# Designing a minibinder against a clostridial XRE family regulator

## The starting design

The starting design is an 85-residue helical minibinder that lays its first two helices against an XRE family transcriptional regulator from Clostridia.

Target sequence: MSKKIDTNEYMTLTDAIIKRIDELSHFHNIPLPKWSIKAGITPSTVYGIMKKTSGCPRVQTLKLLCDAINISLSDFFDADYIATAICEED

Starting binder: QEISLEDYDKLFFRSIQRLMQFIFEEALDSGLSPEEYKARRKQMLDVFFEFFSKNFEDPEEDFEAEAAEEELEELLELLKEEEEQ

Backbone model:
Amino acid sequence: MSKKIDTNEYMTLTDAIIKRIDELSHFHNIPLPKWSIKAGITPSTVYGIMKKTSGCPRVQTLKLLCDAINISLSDFFDADYIATAICEED
Amino acid sequence: QEISLEDYDKLFFRSIQRLMQFIFEEALDSGLSPEEYKARRKQMLDVFFEFFSKNFEDPEEDFEAEAAEEELEELLELLKEEEEQ
Repeated sequence: MSKKIDTNEYMTLTDAIIKRIDELSHFHNIPLPKWSIKAGITPSTVYGIMKKTSGCPRVQTLKLLCDAINISLSDFFDADYIATAICEED
Repeated sequence: QEISLEDYDKLFFRSIQRLMQFIFEEALDSGLSPEEYKARRKQMLDVFFEFFSKNFEDPEEDFEAEAAEEELEELLELLKEEEEQ
């Protein structure tokens, strides 16, 4: 690995998670409301995450979404833009 | 029971970001190809989530954020030692 982090690719972890949810929704051909219902989550909860109106997603919410499409949390977080996401602790 | 659900989530996200930084820096130091980096990353993510799931099953149980951070640091140190062999 010789590629360095590009400052133009900095995004918060929340933004990275949102991008991953959207990417997986398209990859698995499952719209967010269907995915939410299958996961046992109200669609408004997922839409709140996508619109950033509810703050950082809960780990439990991510777990339920992953279970609904048969991937692990390890698979969810295995993305380059998540690996370089900046911390939101400020 | 001092740990809220919010504190549990914060520990999880902080821990995974520290792990990701560790993996990336080790890959640069070792000169791993992009394919080797991604394989190593997935391997370490699998270890992290097995560790996290085993040790953080329910936020309402006795849970010590400082102890969990110490265990994560120890795991990262052990993984670093394995790479040096």

All structures and binding effects here come from computed models of the complex, not from measurement.

On binder helix 1, Leu5 and Asp9 meet target Arg58, while Phe13 settles among target Leu13, Ile17, Cys56, Pro57, Val59 and Leu62. The binder's Phe12, Ile16, Met20, Leu45 and Phe49 surround target Phe77. Helix 2 also supplies polar contacts: Lys38, Arg41 and Lys42 face target Asp75, Asp78 and Asp80, and Asp46 hydrogen-bonds to target Ser74.

Each trial edits the binder and is compared with the best design so far.

## Trial 1: Ala27Gln + Leu32Ala + Asp46Ala

The predicted consequence of Ala27Gln + Leu32Ala + Asp46Ala is a loss of binding. Only position 46 touches the target, and alanine there merely grazes target Ser74, giving up the aspartate's hydrogen bonds. That is the likeliest cause, although the other edits could affect the fold.

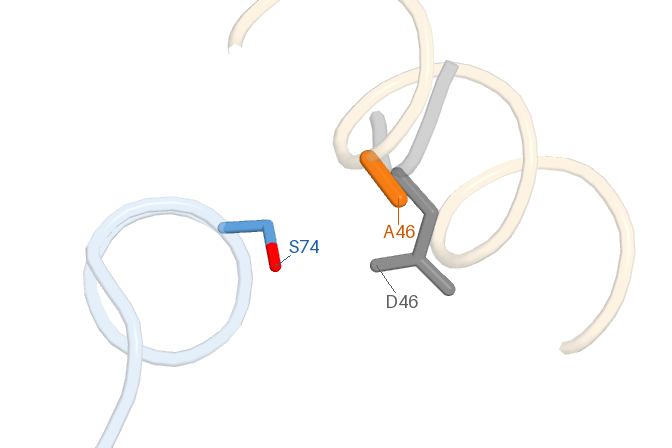
Asp46Ala beside target Ser74, with the old side chain gray, the new one orange and the target's residues blue. The close-ups each come from a single predicted structure, whose polar contacts are dashed; the text follows the consensus of the predictions, so the two can differ.

## Trial 2: Asp9Met + Met20Phe + Leu45Phe

The Asp9Met + Met20Phe + Leu45Phe change badly hurts predicted binding, leaving no reliable model of the complex. Methionine cannot reproduce Asp9's salt bridge to target Arg58 or its hydrogen bond to the target Val59 backbone. The new rings may also crowd target Phe77.

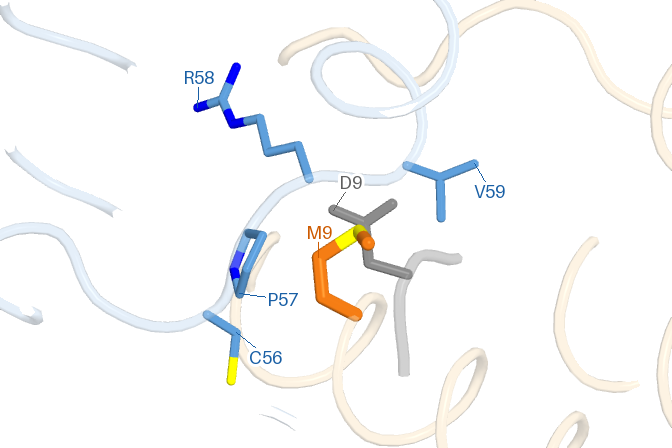
Asp9Met with target Cys56, Pro57, Arg58 and Val59.

## Trial 3: Arg14Lys + Ile16Met + Phe24Trp

With Arg14Lys + Ile16Met + Phe24Trp, the complex is predicted to hold about as well as before. Met16 keeps target Phe77 and reaches target Leu13, but binder Leu5 and Leu45 lose contacts, perhaps cancelling the gain. Positions 14 and 24 stay off the target. The starting design is retained.

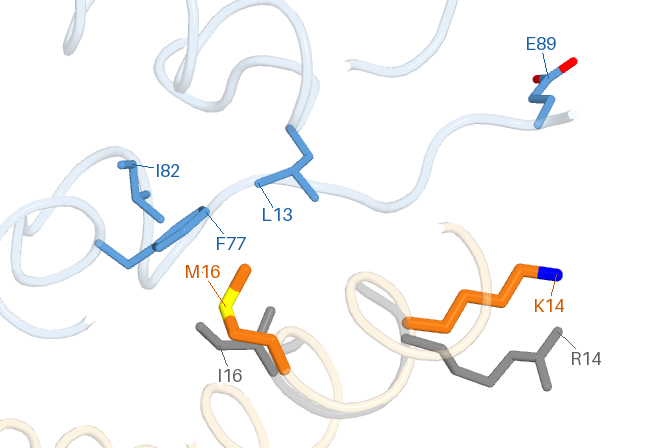
Ile16Met and Arg14Lys with target Leu13, Phe77, Ile82 and Glu89.

## Trial 4: Arg41Lys + Lys42Arg + Phe49Leu

For Arg41Lys + Lys42Arg + Phe49Leu, the computed result is a loss. Both basic positions keep their salt bridges, but Lys41 lets go of target Ala83, and the smaller Leu49 no longer reaches target Phe77. The binder shifts, breaking Lys38's bridge to target Asp80. Preserving charge apparently does not guarantee the fit.

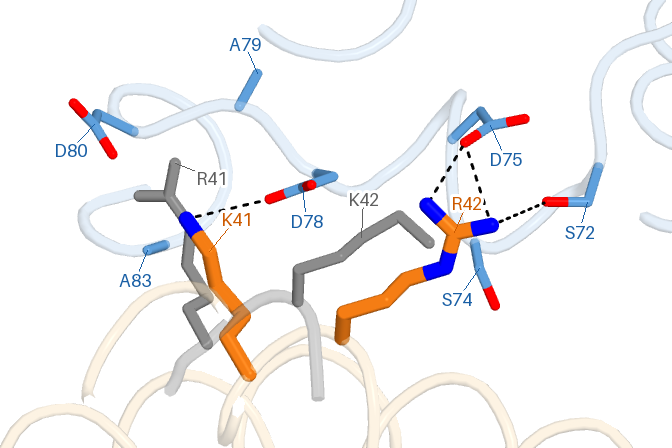
Lys42Arg and Arg41Lys with target Ser74, Asp75, Asp78, Asp80 and Ala83.

## Trial 5: Phe12Val + Lys38His + Phe49His

The Phe12Val + Lys38His + Phe49His change is expected to hurt binding severely, and the binder finds no dependable position. Both phenylalanines bordered target Phe77; valine is much shorter and histidine more polar. Mostly uncharged, histidine is also a poor substitute for Lys38 opposite target Asp80.

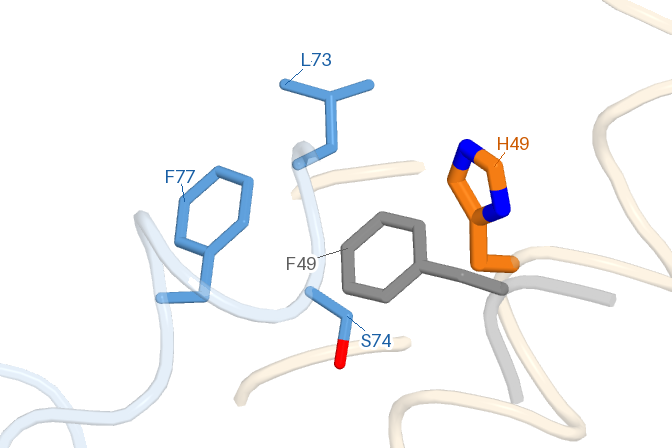
Phe49His with target Leu73, Ser74 and Phe77.

## Trial 6: Phe12Met + Ile16Val + Leu45Ile

Owing to Phe12Met + Ile16Val + Leu45Ile, the modelled complex weakens sharply and its arrangement becomes uncertain. Each edit stays hydrophobic, but all three original residues touched target Phe77. Removing a ring, shortening a side chain and moving a branch together probably spoil the fit around it.

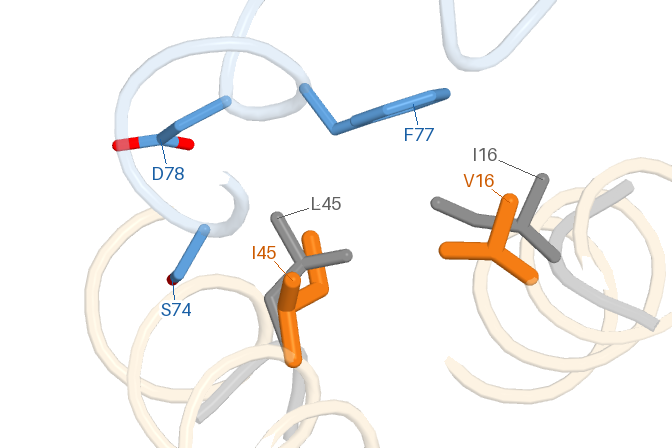
Leu45Ile and Ile16Val with target Ser74, Phe77 and Asp78.

## Trial 7: Met20Lys + Asp46Ser + Phe49Leu

The predicted consequence of Met20Lys + Asp46Ser + Phe49Leu is a large loss, with no trustworthy docking. Lysine brings charge to where Met20 lay against target Phe77 and Ala83, serine may fall short of target Ser74, and leucine again replaces the ring at 49. Any of these could contribute.

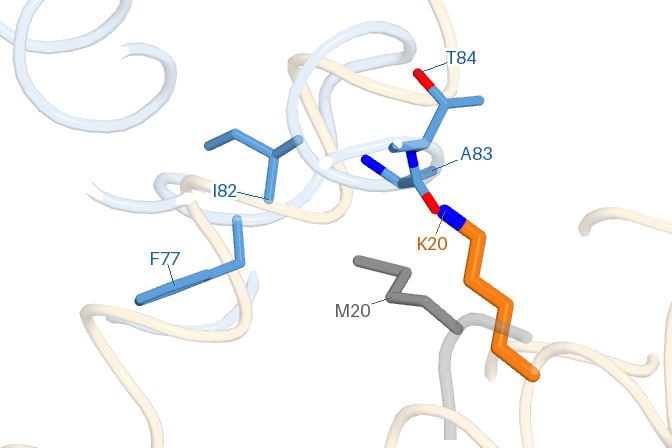
Met20Lys, laid onto the earlier design's pose, with target Phe77, Ile82, Ala83 and Thr84.

## Trial 8: Asp9Glu + Phe24Glu + Arg41Tyr

The Asp9Glu + Phe24Glu + Arg41Tyr change greatly hurts computed binding, and no convincing complex emerges. Tyrosine cannot form Arg41's salt bridges to target Asp78 and Asp80, while Glu24 adds negative charge against an acidic partner. Glu9 keeps its charge but may overreach the target Val59 backbone.

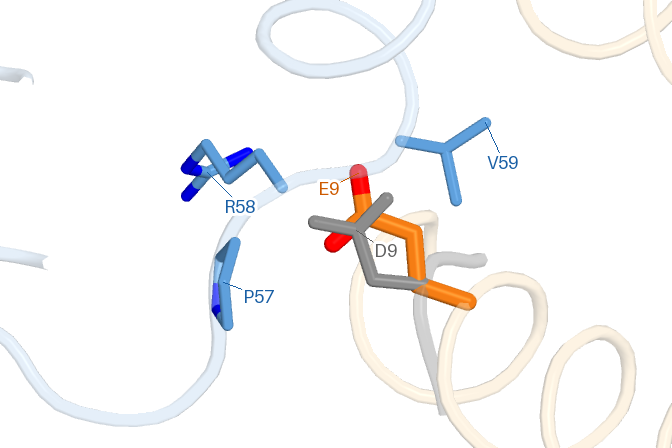
Asp9Glu with target Pro57, Arg58 and Val59.

## Trial 9: Phe12Tyr + Leu32Ile + Arg41Val

With Phe12Tyr + Leu32Ile + Arg41Val, the predicted complex weakens drastically, and the binder's placement is again unresolved. Valine removes the charge facing target Asp78 and Asp80. Tyr12 brings a hydroxyl to a nonpolar contact with target Val59 and Phe77. Both are likelier causes than the loop edit at 32, away from the interface.

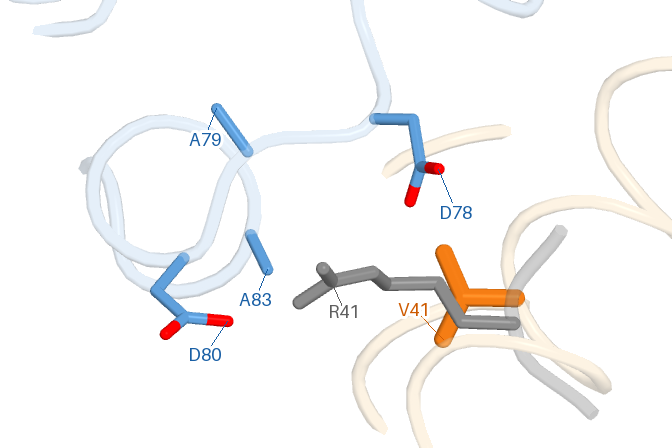
Arg41Val, laid onto the earlier design's pose, with target Asp78, Ala79, Asp80 and Ala83.

## Trial 10: Phe13Tyr + Ile16Leu + Phe49Met

For Phe13Tyr + Ile16Leu + Phe49Met, the computed result is a gain. Tyr13 keeps most of the old ring's pocket, trades target Leu62 for Phe77, and hydrogen-bonds to the backbone of target Pro57. A hydroxyl plausibly suits this site because it finds a polar partner there.

Leu16 still touches target Phe77, and the long, flexible Met49 retains target Leu73, Ser74 and Phe77. The binder shifts, bringing its Lys42 against target Ser74. No single edit can be credited, and all three carry forward in the best design so far.

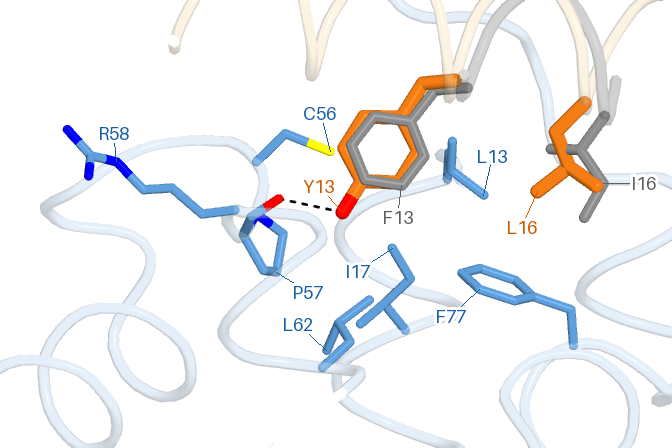
Phe13Tyr and Ile16Leu with target Leu13, Ile17, Cys56, Pro57, Leu62 and Phe77.

## Trial 11: Leu5Glu + Lys38Arg + Glu61Asn

The Leu5Glu + Lys38Arg + Glu61Asn change helps predicted binding. Glu5 forms a salt bridge with target Arg58, which leucine only leaned against. Arg38 keeps the bridge to target Asp80 and adds close packing with it. Asn61 sits in a loop, off the target.

The binder moves again: its Leu16 and Gln17 now lie against target Ile86, and Gln17 bonds to the target Glu89 backbone, while Tyr13 and Gln17 give up packing with target Pro57 and Cys87, respectively. Charge pairing and the new seating may both contribute. These edits join the best design so far.

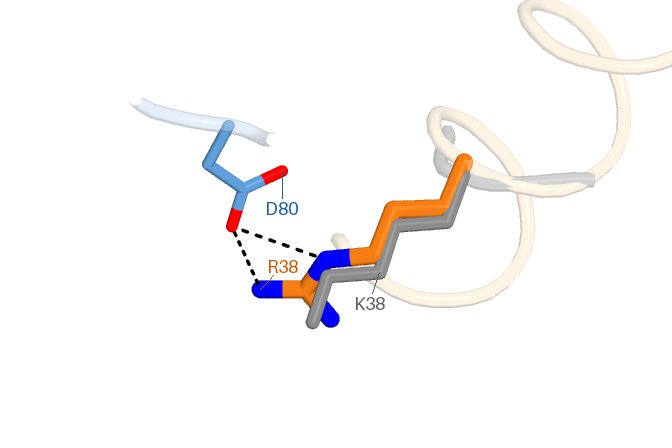
Lys38Arg beside target Asp80.

## Trial 12: Tyr8Phe + Ser15Ala + Met20His

Owing to Tyr8Phe + Ser15Ala + Met20His, the modelled complex weakens. Phe8 gains target Val59, and position 15 makes no contact. His20 keeps target Ala83 but exchanges Ile86 for Ile82, and binder Leu16 and Gln17 lose Ile86 too. A rigid, polar ring seems to suit this nonpolar patch less than methionine does.

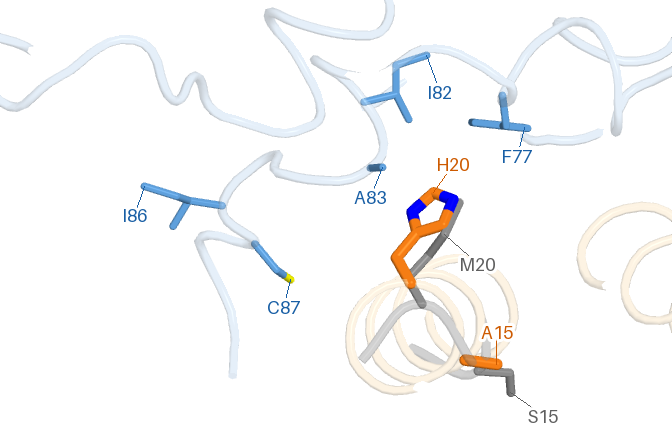
Met20His and Ser15Ala with target Phe77, Ile82, Ala83, Ile86 and Cys87.

## Trial 13: Met20His + Lys42Ser + Glu83Ala

The predicted consequence of Met20His + Lys42Ser + Glu83Ala is a loss. His20 touches only target Ala83, and helix 1 again releases target Ile86. Lys42 spanned target Ser74, Asp75 and Asp78; serine manages a hydrogen bond to Asp78 but forfeits the Asp75 salt bridge. Binder position 83 is outside the interface.

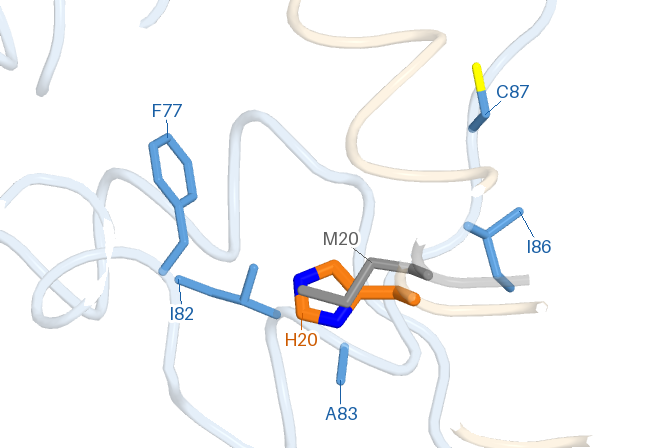
Met20His with target Phe77, Ile82, Ala83, Ile86 and Cys87.

## Trial 14: Met20His + Phe24Ile + Lys42Ser

The Met20His + Phe24Ile + Lys42Ser change hurts computed binding. Ile24 makes a new contact with target Ala83, but His20 and Ser42 behave as in the previous trial. The repetition implicates this shared pair without separating its members.

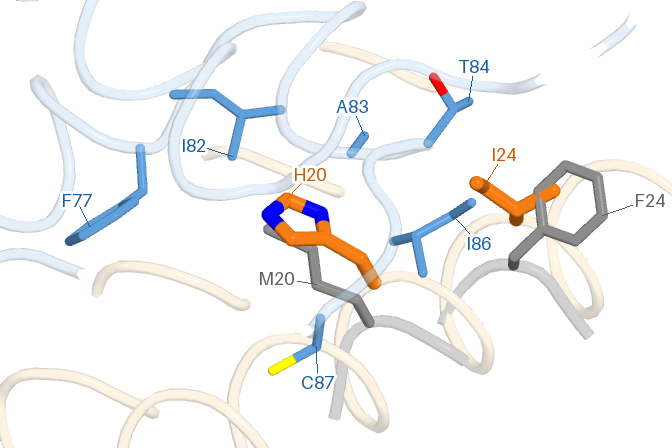
Met20His and Phe24Ile with target Phe77, Ile82, Ala83, Ile86 and Cys87.

## Trial 15: Arg14Lys + Ile23Ala + Pro59Ala

With Arg14Lys + Ile23Ala + Pro59Ala, the predicted complex weakens. None of these positions holds the target, so their contacts offer no explanation. Binder Leu16 and Gln17 nevertheless lose target Ile86, perhaps because the alanines alter the fold supporting helix 1.

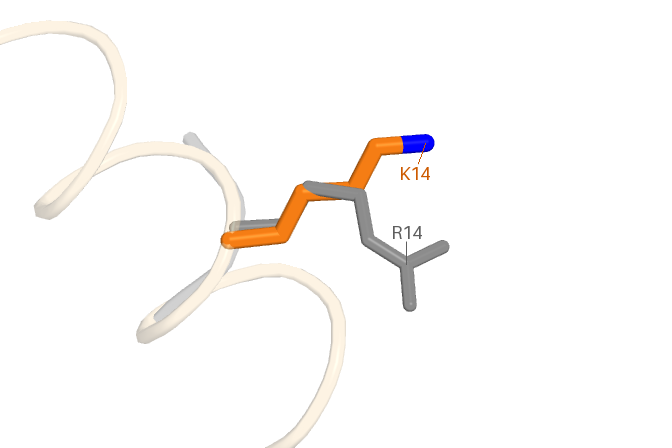
Arg14Lys, with no target residue close enough to be drawn.

## Trial 16: Gln17Gly + Leu28Val + Lys42Ser

For Gln17Gly + Leu28Val + Lys42Ser, the computed result is a loss. Glycine removes Gln17's hydrogen bonds to the backbone of target Ile86 and Glu89, and may loosen the helix; binder Gln21 also loses target Cys87. Ser42 again sacrifices the bridge to target Asp75, while position 28 stays clear of the target.

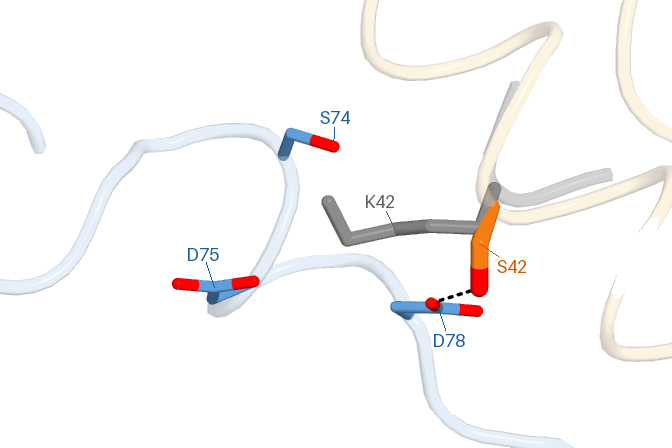
Lys42Ser with target Ser74, Asp75 and Asp78.

## Trial 17: Glu6Arg + Asp9Asn + Glu36Gln

The Glu6Arg + Asp9Asn + Glu36Gln change is expected to hurt binding. Asn9 keeps the backbone hydrogen bond to target Val59 but stops packing against that residue, and contacts with target Ile86 and Glu89 thin out. Positions 6 and 36 make no contact, though the added positive charge at 6 and the lost negative charge at 9 may disfavor target Arg58.

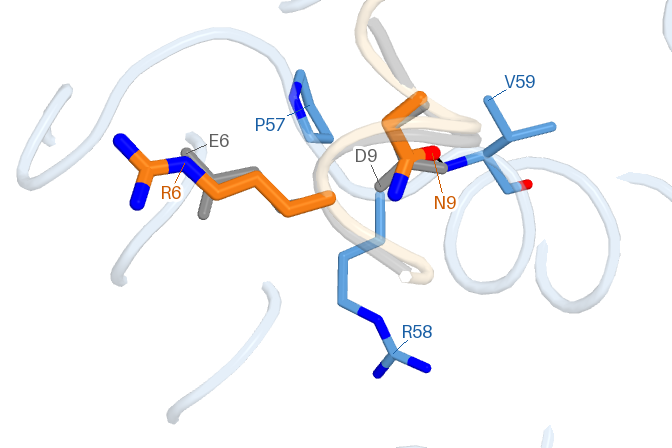
Asp9Asn and Glu6Arg with target Pro57, Arg58 and Val59.

## Trial 18: Leu16Phe + Gln21Arg + Lys42Ala

Owing to Leu16Phe + Gln21Arg + Lys42Ala, the modelled complex weakens. The bulkier Phe16 keeps target Phe77 but swaps Ile86 for Ile82. Arg21 abandons glutamine's hydrogen bond to the target Cys87 backbone, and Ala42 only brushes target Asp78. Each edit gives something up, so the cause may be shared.

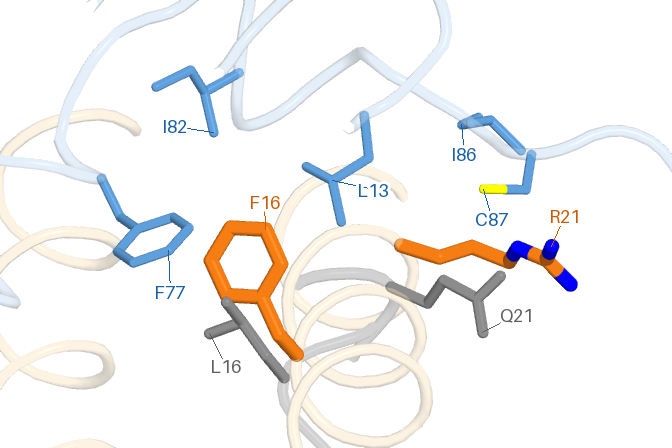
Leu16Phe and Gln21Arg with target Leu13, Phe77, Ile82, Ile86 and Cys87.

## What this target wants from a binder

The best design overall comes from trial 11 and carries Leu5Glu + Phe13Tyr + Ile16Leu + Lys38Arg + Phe49Met + Glu61Asn. It is predicted to bind far better than the start, with a confidently modelled interface.

Final binder: QEISEEDYDKLFYRSLQRLMQFIFEEALDSGLSPEEYRARRKQMLDVFMEFFSKNFEDPENDFEAEAAEEELEELLELLKEEEEQ

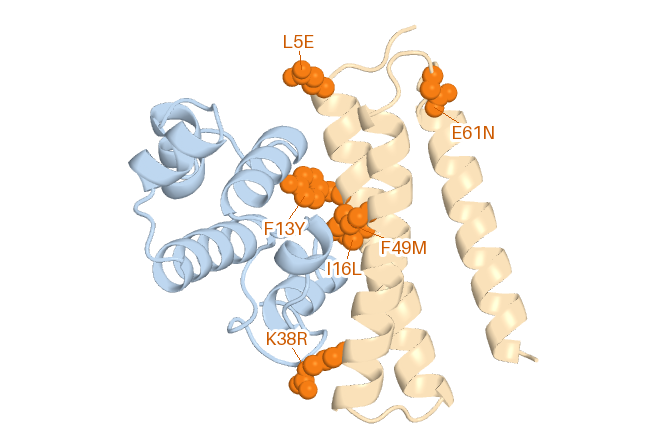
The whole final complex, with the target pale blue, the binder pale orange and side chains that differ from the start as orange spheres.

Because edits came in groups, preferences at single positions remain inferences. The predictions favor a closely fitted nonpolar center, with binder Phe12, Leu16, Leu45 and Met49 around target Phe77, and Met20 against target Ala83 and Ile86. Position 13 suits an aromatic ring, with tyrosine also bonding to the target Pro57 backbone.

Around this center, they favor complementary polar groups. Binder Glu5 and Asp9 serve target Arg58 and Val59, while the long, basic Arg38, Arg41 and Lys42 meet target Asp75, Asp78 and Asp80. Binder Asp46 hydrogen-bonds to target Ser74, and Gln17 and Gln21 to the backbone of the target's C-terminal end.

The predictions argue against charged or ring-shaped residues at 20, short side chains at 42, removing the positive charge at 41, and replacing Asp9, Phe12 or Asp46. They also discourage edits that pull helix 1 away from target Ile86, which can happen even when the edited residues never touch the target.